The target was a DUF3820 family protein from Bacteroidota.

Target sequence: MHDAPGNKTAMINAPSLPDPSLLQQLVEMKMPFGKYKGTLICDLPTFYLEYFARKGFPAGKMGMLLSTMHEIRQNGLDNLLRPLRKRN

Starting antibody Fv, numbered sequentially along each chain: VH: EVQLVESGGGLVQPGGSLRLSCAASGFTLSSYIMSWVRQAPGKGLEWVSVILANGVTFYADSVKGRFTISRHNSKNTLYLQMNSLRAEDTAVYYCARILSKDEVWGQGTTVTVSS VL: DIVMTQSPSFLSASVGDRVTITCRASQGSSDLFAWYQQKPGKAPKLLIYAASKLASGVPSRFSGSGSGTEFTLTISSLQPEDFATYYCQQLDYSFKWTFGQGTKLEIK

In silico complex, binder last:
């Protein structure tokens, strides 16, 4: 059995991981699996994000992105993403 | 009853360190967006830091690299580790549950940075 | 950096008056805009969020409006308990909160 996930650079809540590009990743990265594969994370429907909130978010970076997007949606913060969105 | 109580403030010399604590009761702290906001004597409000429910953090430019927001979920407690303190960090520090129509604020704890 | 400038910095008014406080952002804003009331020795209290939505338990005489770079807080009929300092606040596109410098409202 190796170290737990997030052992080094993948740890959630690590104080040395300020990432102003986190919001940028929400508008650039696409869902890599599931019903909405290929859809931008920021475009995922609310019910799908809520499904992950009930079931559990994946470990690692994808889980961080999905749970961040869920928080943005739940708190009405979608406007934070508007200037970061690209027309493509 | 939903409540936030700050502690850990005090007098410290420039270059020193302090850790502030914010004990939450009546709700699960890690389920909410939590923030530190400060107010220098006779001055306005200044945001310091925020931690999202998923643990992602953001900082004001004035404290980035010197302050660290964190929490201990089983203690239901939010922390602010303040290093390399400067005179301009002198303020009342509030913790708050924000971005809801039912915001909750603590009473504040006073930090004085003085030679 | 975005600077939030409130106008006026100080206001004296009578019970029953209509009072308007304006907040102007130095650059474009997210419309994630709030107004807070703070009385001496107390923590701030949220009045308005998302530019125009009333927070829980806030009297309907308080209202907010605006978009872009200019936002207003209006008290339609000033009451004695409304003397306080008022702050506008914006959540900007870098996930940073910025407060205005405050407006102290005194009752004549």
């Amino acid at each position: 059995m190796h170290d737990a996930p997030g052992n080094k650079t993948a740890m959630i809540n690590a104080p040395s991981l300020p990432d102003p590009s986190l919001l940028q990743q929400l508008v650039e990265m696409k869902m890599p699996f599931g019903k909405y594969k290929g859809t931008l994370i920021c475009d995922l429907p609310t019910f799908y994000l809520e499904y992950f909130a009930r079931k559990g978010f994946p470990a690692g970076k994808m889980g961080m992105l999905l749970s961040t997007m869920h928080e943005i949606r739940q708190n009405g913060l979608d406007n934070l993403l508007r200037p970061l969105r690209k027309r493509n | 009853e939903v409540q936030l109580v700050e502690s850990g403030g005090g007098l410290v010399q420039p270059g020193g360190s302090l850790r502030l604590s914010c004990a939450a009761s009546g709700f699960t702290l890690s389920s909410y967006i939590m923030s530190w906001v400060r107010q220098a004597p006779g001055k306005g409000l200044e945001w310091v830091s925020v931690i999202l429910a998923n643990g992602v953090t953001f900082y004001a430019d004035s404290v980035k690299g010197r302050f660290t927001i964190s929490r201990h979920n089983s203690k239901n407690t939010l922390y602010l580790q303040m290093n390399s303190l400067r005179a301009e960090d002198t303020a009342v520090y509030y913790c708050a549950r924000i971005l809801s129509k039912d915001e909750v604020w603590g009473q504040g704890t006073t930090v004085t940075v003085s030679s | 950096d975005i600077v939030m400038t409130q106008s006026p910095s100080f206001l004296s008014a009578s019970v029953g008056d209509r009072v308007t406080i304006t907040c102007r952002a130095s650059q474009g804003s997210s419309d994630l805009f709030a107004w807070y009331q703070q009385k001496p020795g107390k923590a701030p209290k949220l009045l308005i969020y998302a530019a125009s939505k009333l927070a829980s338990g806030v009297p309907s005489r308080f209202s907010g409006s605006g978009s872009g770079t200019e936002f207003t807080l209006t008290i339609s009929s000033l009451q004695p308990e409304d003397f306080a300092t008022y702050y506008c606040q914006q959540l900007d596109y870098s996930f940073k909160w910025t407060f205005g410098q405050g407006t102290k409202l005194e009752i004549k």

All structures and binding effects described here were computed, and none were measured.

## Variant 1: light Y93S

In the starting design, which served as the first template, light Tyr93 in CDR-L3 rested against target Pro83. Y93S was predicted to boost binding greatly. The serine lay against target Leu84 instead, suggesting that a small side chain fitted this helical surface better than an aromatic ring. This variant became the template.

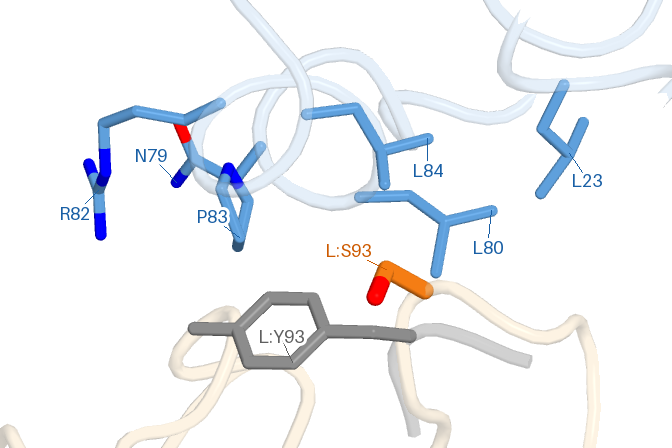
Light Y93S near target Pro83 and Leu84, with the old side chain in gray, the new one in orange and target residues in blue. Only one of the repeated predictions is pictured each time, with dashes for its possible hydrogen bonds; the text goes by what most predictions agree on, which may be fewer bonds.

## Variant 2: heavy K101S

K101S removed a positive charge from CDR-H3, where heavy Lys101 had no persistent contact with the target. Predicted binding was essentially unchanged, and the template was kept. Although the binder shifted, serine found no steady partner either, so the position probably contributed little.

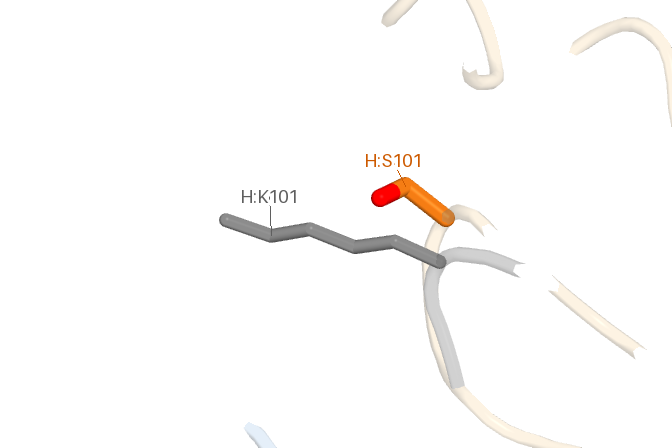
Heavy K101S, with no target residue close enough to be drawn.

## Variant 3: heavy F58L

Heavy Phe58 in CDR-H2 only grazed target Leu22. The F58L variant was predicted to bind more weakly and was set aside. Leucine made no lasting contact, and the binder moved. The ring may have helped position the loop, since its faint contact hardly explained the loss.

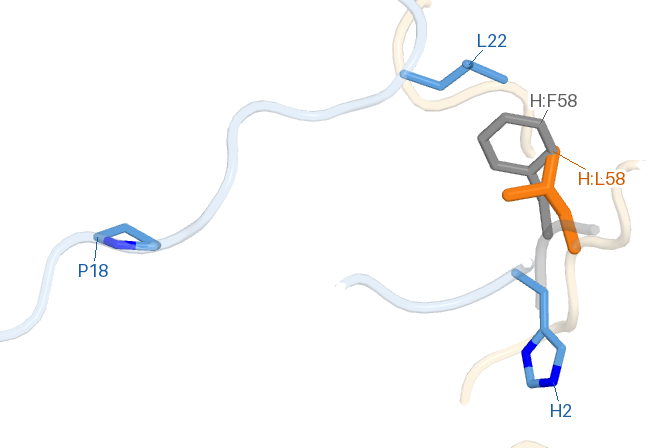
Heavy F58L with target His2, Pro18 and Leu22.

## Variant 4: light S29T/S30G/S93Y

S29T/S30G/S93Y replaced light Ser29 and Ser30 in CDR-L1, which respectively brushed target Arg82 and lay against target Asn79, along with light Ser93, which contacted target Leu84. The predicted effect was strongly negative, and the template stood.

In a shifted complex, light Thr29 brushed target Pro83, light Gly30 had no steady partner, and light Tyr93 met target Leu84. The returning tyrosine was a likely contributor, given variant 1, but the lost contact with target Asn79 could also have mattered.

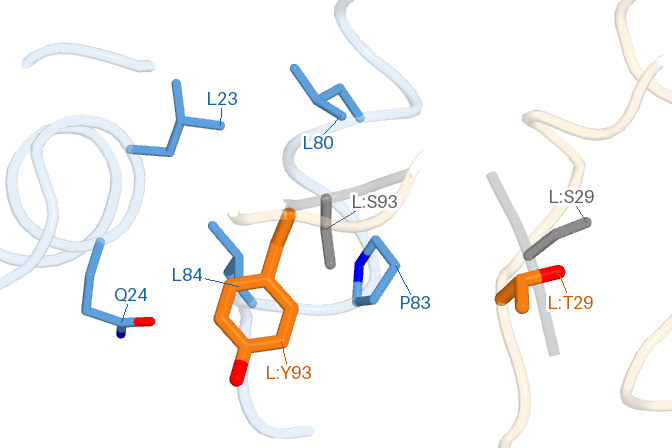
Light S29T/S93Y with target residues including Leu80, Pro83 and Leu84.

## Variant 5: light S29N/D31N/S93Y

S29N/D31N/S93Y altered light Ser29, at the edge of target Arg82, light Asp31, which formed a salt bridge with that arginine, and light Ser93, against target Leu84. Together the mutations were predicted to diminish binding, and they were not adopted.

The binder moved, with light Asn29 still skimming target Arg82 and light Tyr93 contacting target Leu84, while neutral light Asn31 lost the salt bridge. Tyrosine's bulk was again a plausible cause, although its share could not be isolated.

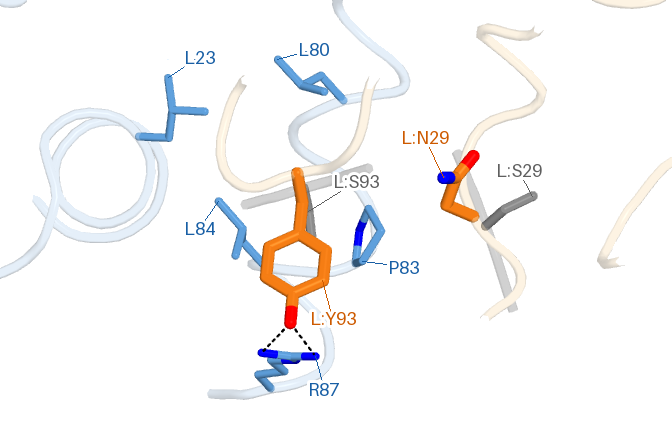
Light S29N/S93Y with target residues including Pro83, Leu84 and Arg87.

## Variant 6: heavy I33A

Heavy Ile33 in CDR-H1 made glancing contact with target Glu71 and Asn75. I33A left predicted binding about the same and was not retained. Alanine grazed only target Glu71, but the binder resettled, bringing heavy Leu52, Asn54 and Leu99 against target Glu71, Ser67 and Asn75, respectively. These gains may have offset the smaller side chain.

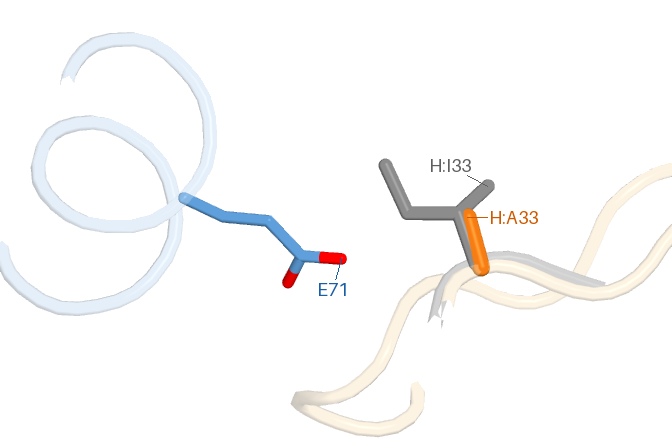
Heavy I33A beside target Glu71, with the old binder laid onto the new pose.

## Variant 7: heavy F58R

F58R put a positive charge in place of heavy Phe58, the ring that skimmed target Leu22. This variant was predicted to bind far more weakly, so phenylalanine stayed. Arginine lay against target Asp19 in an altered binding position. Taken with F58L, this suggested that neither an aliphatic nor a cationic side chain could replace the ring's structural support.

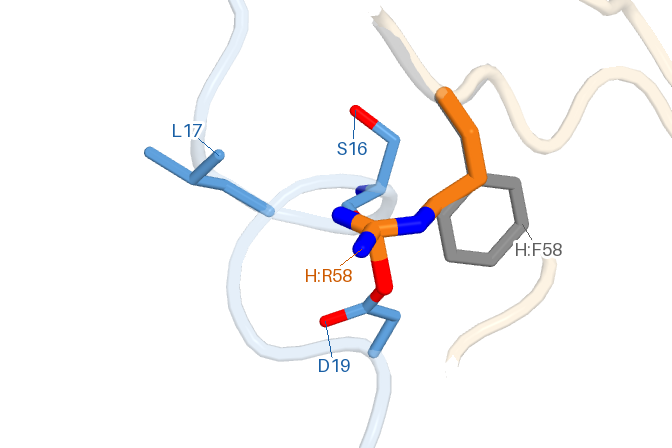
Heavy F58R with target Ser16, Leu17 and Asp19, with the old binder superimposed on the new pose.

## Variant 8: heavy V56I

Heavy Val56 in CDR-H2 sat against target Met64. The predicted effect of V56I was neutral, and the template was unchanged. Isoleucine reached both target Leu22 and Met64 as the binder adjusted. This hydrophobic patch apparently accepted an extra carbon without rewarding it.

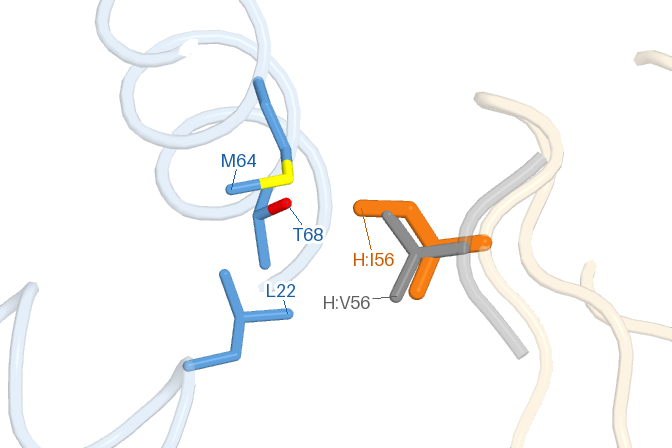
Heavy V56I with target Leu22, Met64 and Thr68.

## Variant 9: light D92E

D92E lengthened light Asp92, a CDR-L3 residue in marginal contact with target Leu80. The mutation was predicted to diminish binding and was dropped. Glutamate kept the same charge and marginal contact while the binder shifted, so the contacts did not explain the result.

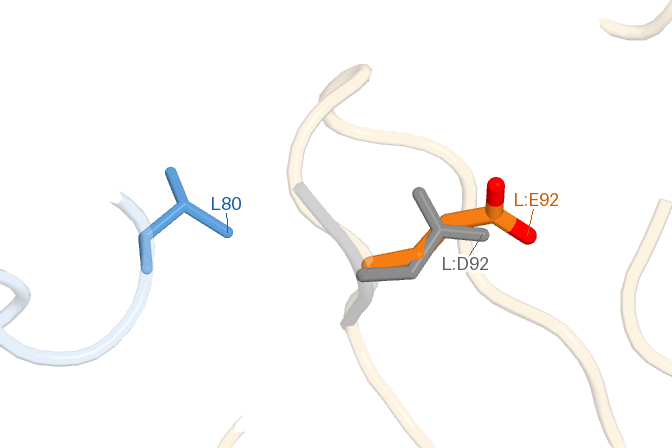
Light D92E beside target Leu80.

## Variant 10: light S30T

S30T added a methyl group to light Ser30, which rested on target Asn79. The variant was predicted to bind more tightly and became the template. Threonine made a backbone hydrogen bond with target Asn79 and fitted against target Asn79, Leu80 and Pro83. Its branched side chain probably covered more of this partly nonpolar surface while retaining a hydroxyl.

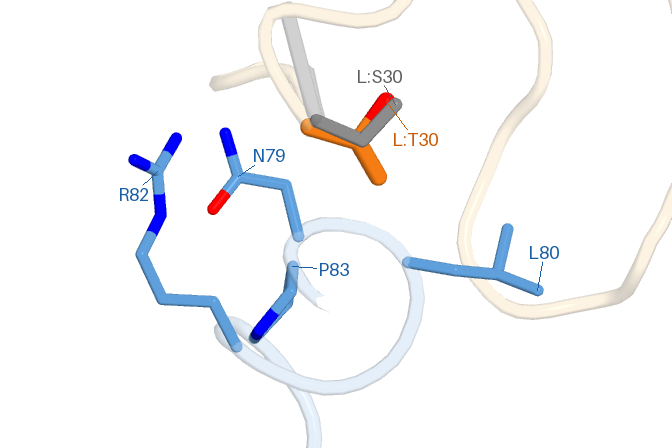
Light S30T with target Asn79, Leu80, Arg82 and Pro83.

## Variant 11: light S93F

In the new template, light Ser93 contacted both target Pro83 and Leu84. S93F was predicted to diminish binding sharply, and serine was retained. Phenylalanine met only target Pro83. Nearby, light Ser29 lost a backbone hydrogen bond with target Arg82, and light Thr30 lost its packing against target Asn79 and Pro83. As tyrosine had also fared poorly, the likely problem was aromatic bulk, which here seemed to disturb CDR-L1.

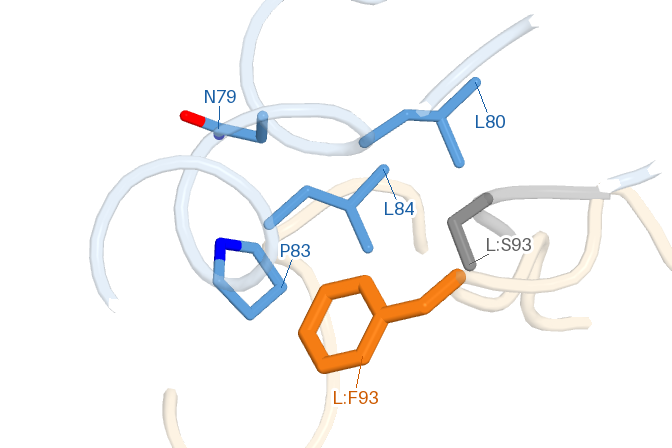
Light S93F with target Asn79, Leu80, Pro83 and Leu84.

## Variant 12: light S29G/D31N/W97F

S29G/D31N/W97F replaced light Ser29 and Asp31, which held target Arg82 by a backbone hydrogen bond and a salt bridge, respectively, and light Trp97 in CDR-L3, which had no stable target contact. The predicted effect was positive, and all three mutations entered the template.

Light Gly29 only skimmed target Asn79, Arg82 and Pro83, while light Asn31 and Phe97 had no steady partners on the target. The contacts did not account for the gain. A change in loop conformation or internal packing was possible, but no single mutation could be credited.

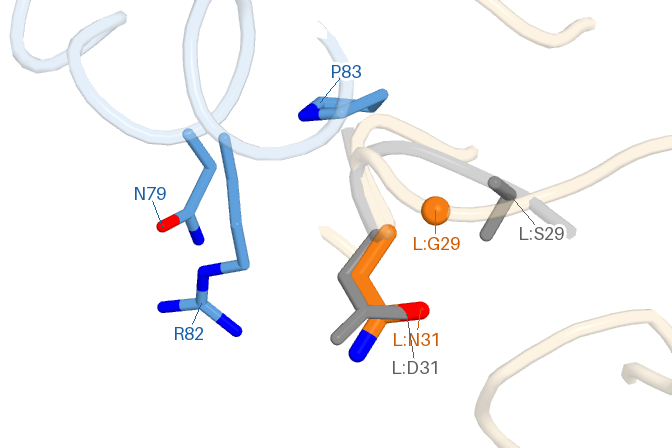
Light S29G/D31N with target Asn79, Arg82 and Pro83.

## Variant 13: heavy L52R

Heavy Leu52 in CDR-H2 lay just within reach of target Thr68 and Glu71. With L52R, the antibody was predicted to bind much more weakly, and the template was kept. The complex could not be modelled reliably, leaving the new contacts unknown. A long, charged side chain may have been hard to accommodate, despite the nearby glutamate.

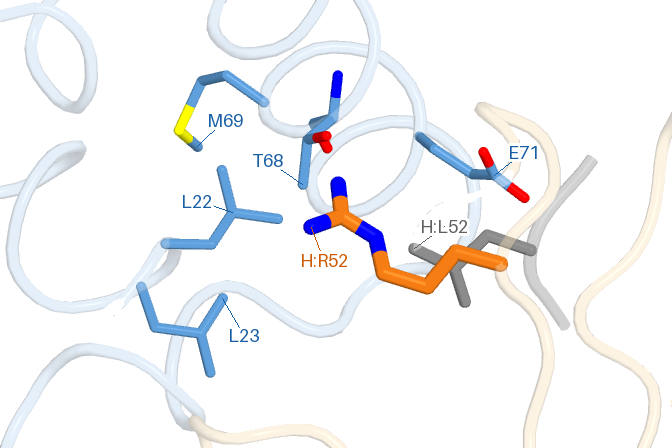
Heavy L52R laid onto the earlier design's pose, near target Thr68, Met69 and Glu71.

## Variant 14: heavy L99V

L99V shortened heavy Leu99, which leaned on target Leu77 from CDR-H3. It made no appreciable difference to predicted binding and was not carried forward. After a shift, valine contacted target Asn75 and Leu77, and light Leu91 and Phe95 also reached target Leu77. The surrounding hydrophobic residues seemed able to compensate for the shorter side chain.

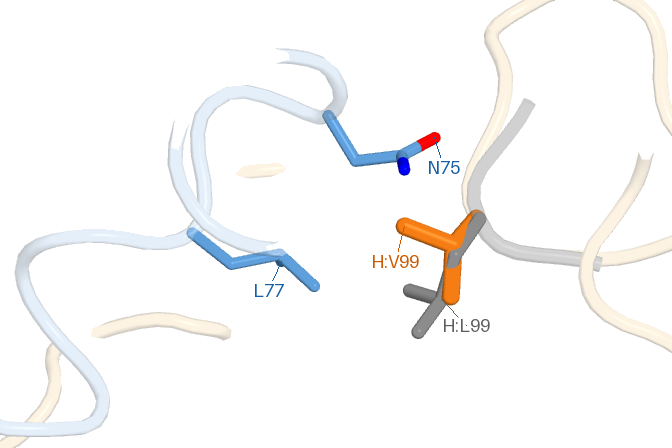
Heavy L99V with target Asn75 and Leu77.

## Variant 15: heavy V56W

V56W introduced an indole ring at heavy Val56, which in this template contacted target Leu22 and Met64. A large negative effect on binding was predicted, and valine stayed. Tryptophan touched the same residues, but the binder was repositioned. Since isoleucine had been tolerated, the ring probably exceeded the space available.

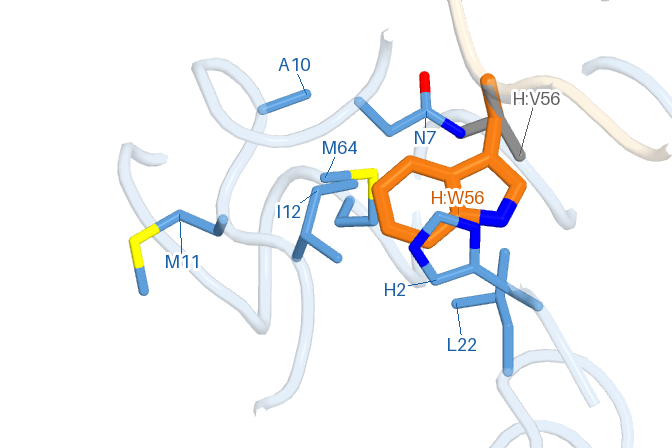
Heavy V56W with target residues including Met11, Leu22 and Met64, with the old binder laid onto the new pose.

## Final design and target preferences

The best design was variant 12, which carried light S29G/S30T/D31N/Y93S/W97F and an unchanged heavy chain. It was predicted to bind far more tightly than the starting design, and its interface was modelled with confidence.

Final sequence: VH: EVQLVESGGGLVQPGGSLRLSCAASGFTLSSYIMSWVRQAPGKGLEWVSVILANGVTFYADSVKGRFTISRHNSKNTLYLQMNSLRAEDTAVYYCARILSKDEVWGQGTTVTVSS VL: DIVMTQSPSFLSASVGDRVTITCRASQGGTNLFAWYQQKPGKAPKLLIYAASKLASGVPSRFSGSGSGTEFTLTISSLQPEDFATYYCQQLDSSFKFTFGQGTKLEIK

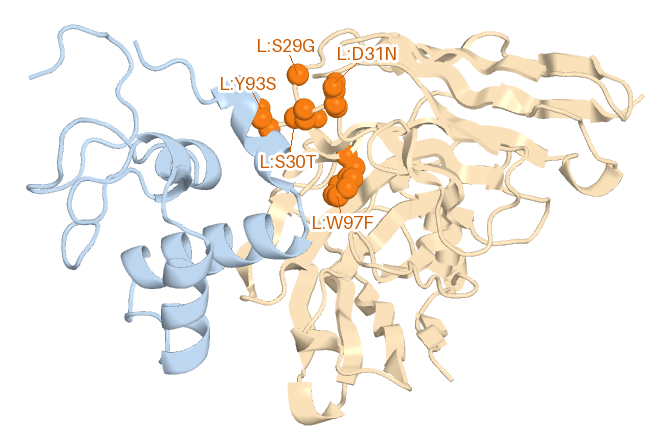
The whole final complex, with the target in pale blue, the binder in pale orange and side chains that differ from the start as orange spheres.

The predictions favored a binder that covered the target's helical surface with hydrophobic side chains. Light Leu32, Leu91 and Phe95 and heavy Leu99 together covered target Leu23, Leu77 and Leu80, while heavy Val56 met target Leu22 and Met64. Polar anchoring came from heavy Asn54, hydrogen-bonded to target Ser67 and Thr68, and from backbone hydrogen bonds linking heavy Ala53 and Asn54 to target Glu71, although neither heavy residue was varied.

Near target Asn79 to Leu84, the predictions favored small hydroxyl-bearing residues: serine at light 93 and threonine at light 30. A salt bridge to target Arg82 was dispensable, at least within light S29G/D31N/W97F. Medium-sized aliphatic residues suited heavy 56 and 99, and heavy 33 accepted isoleucine or alanine. The changes to avoid, by these predictions, were aromatic rings at light 93, tryptophan at heavy 56, arginine at heavy 52, glutamate for light Asp92, and leucine or arginine for heavy Phe58.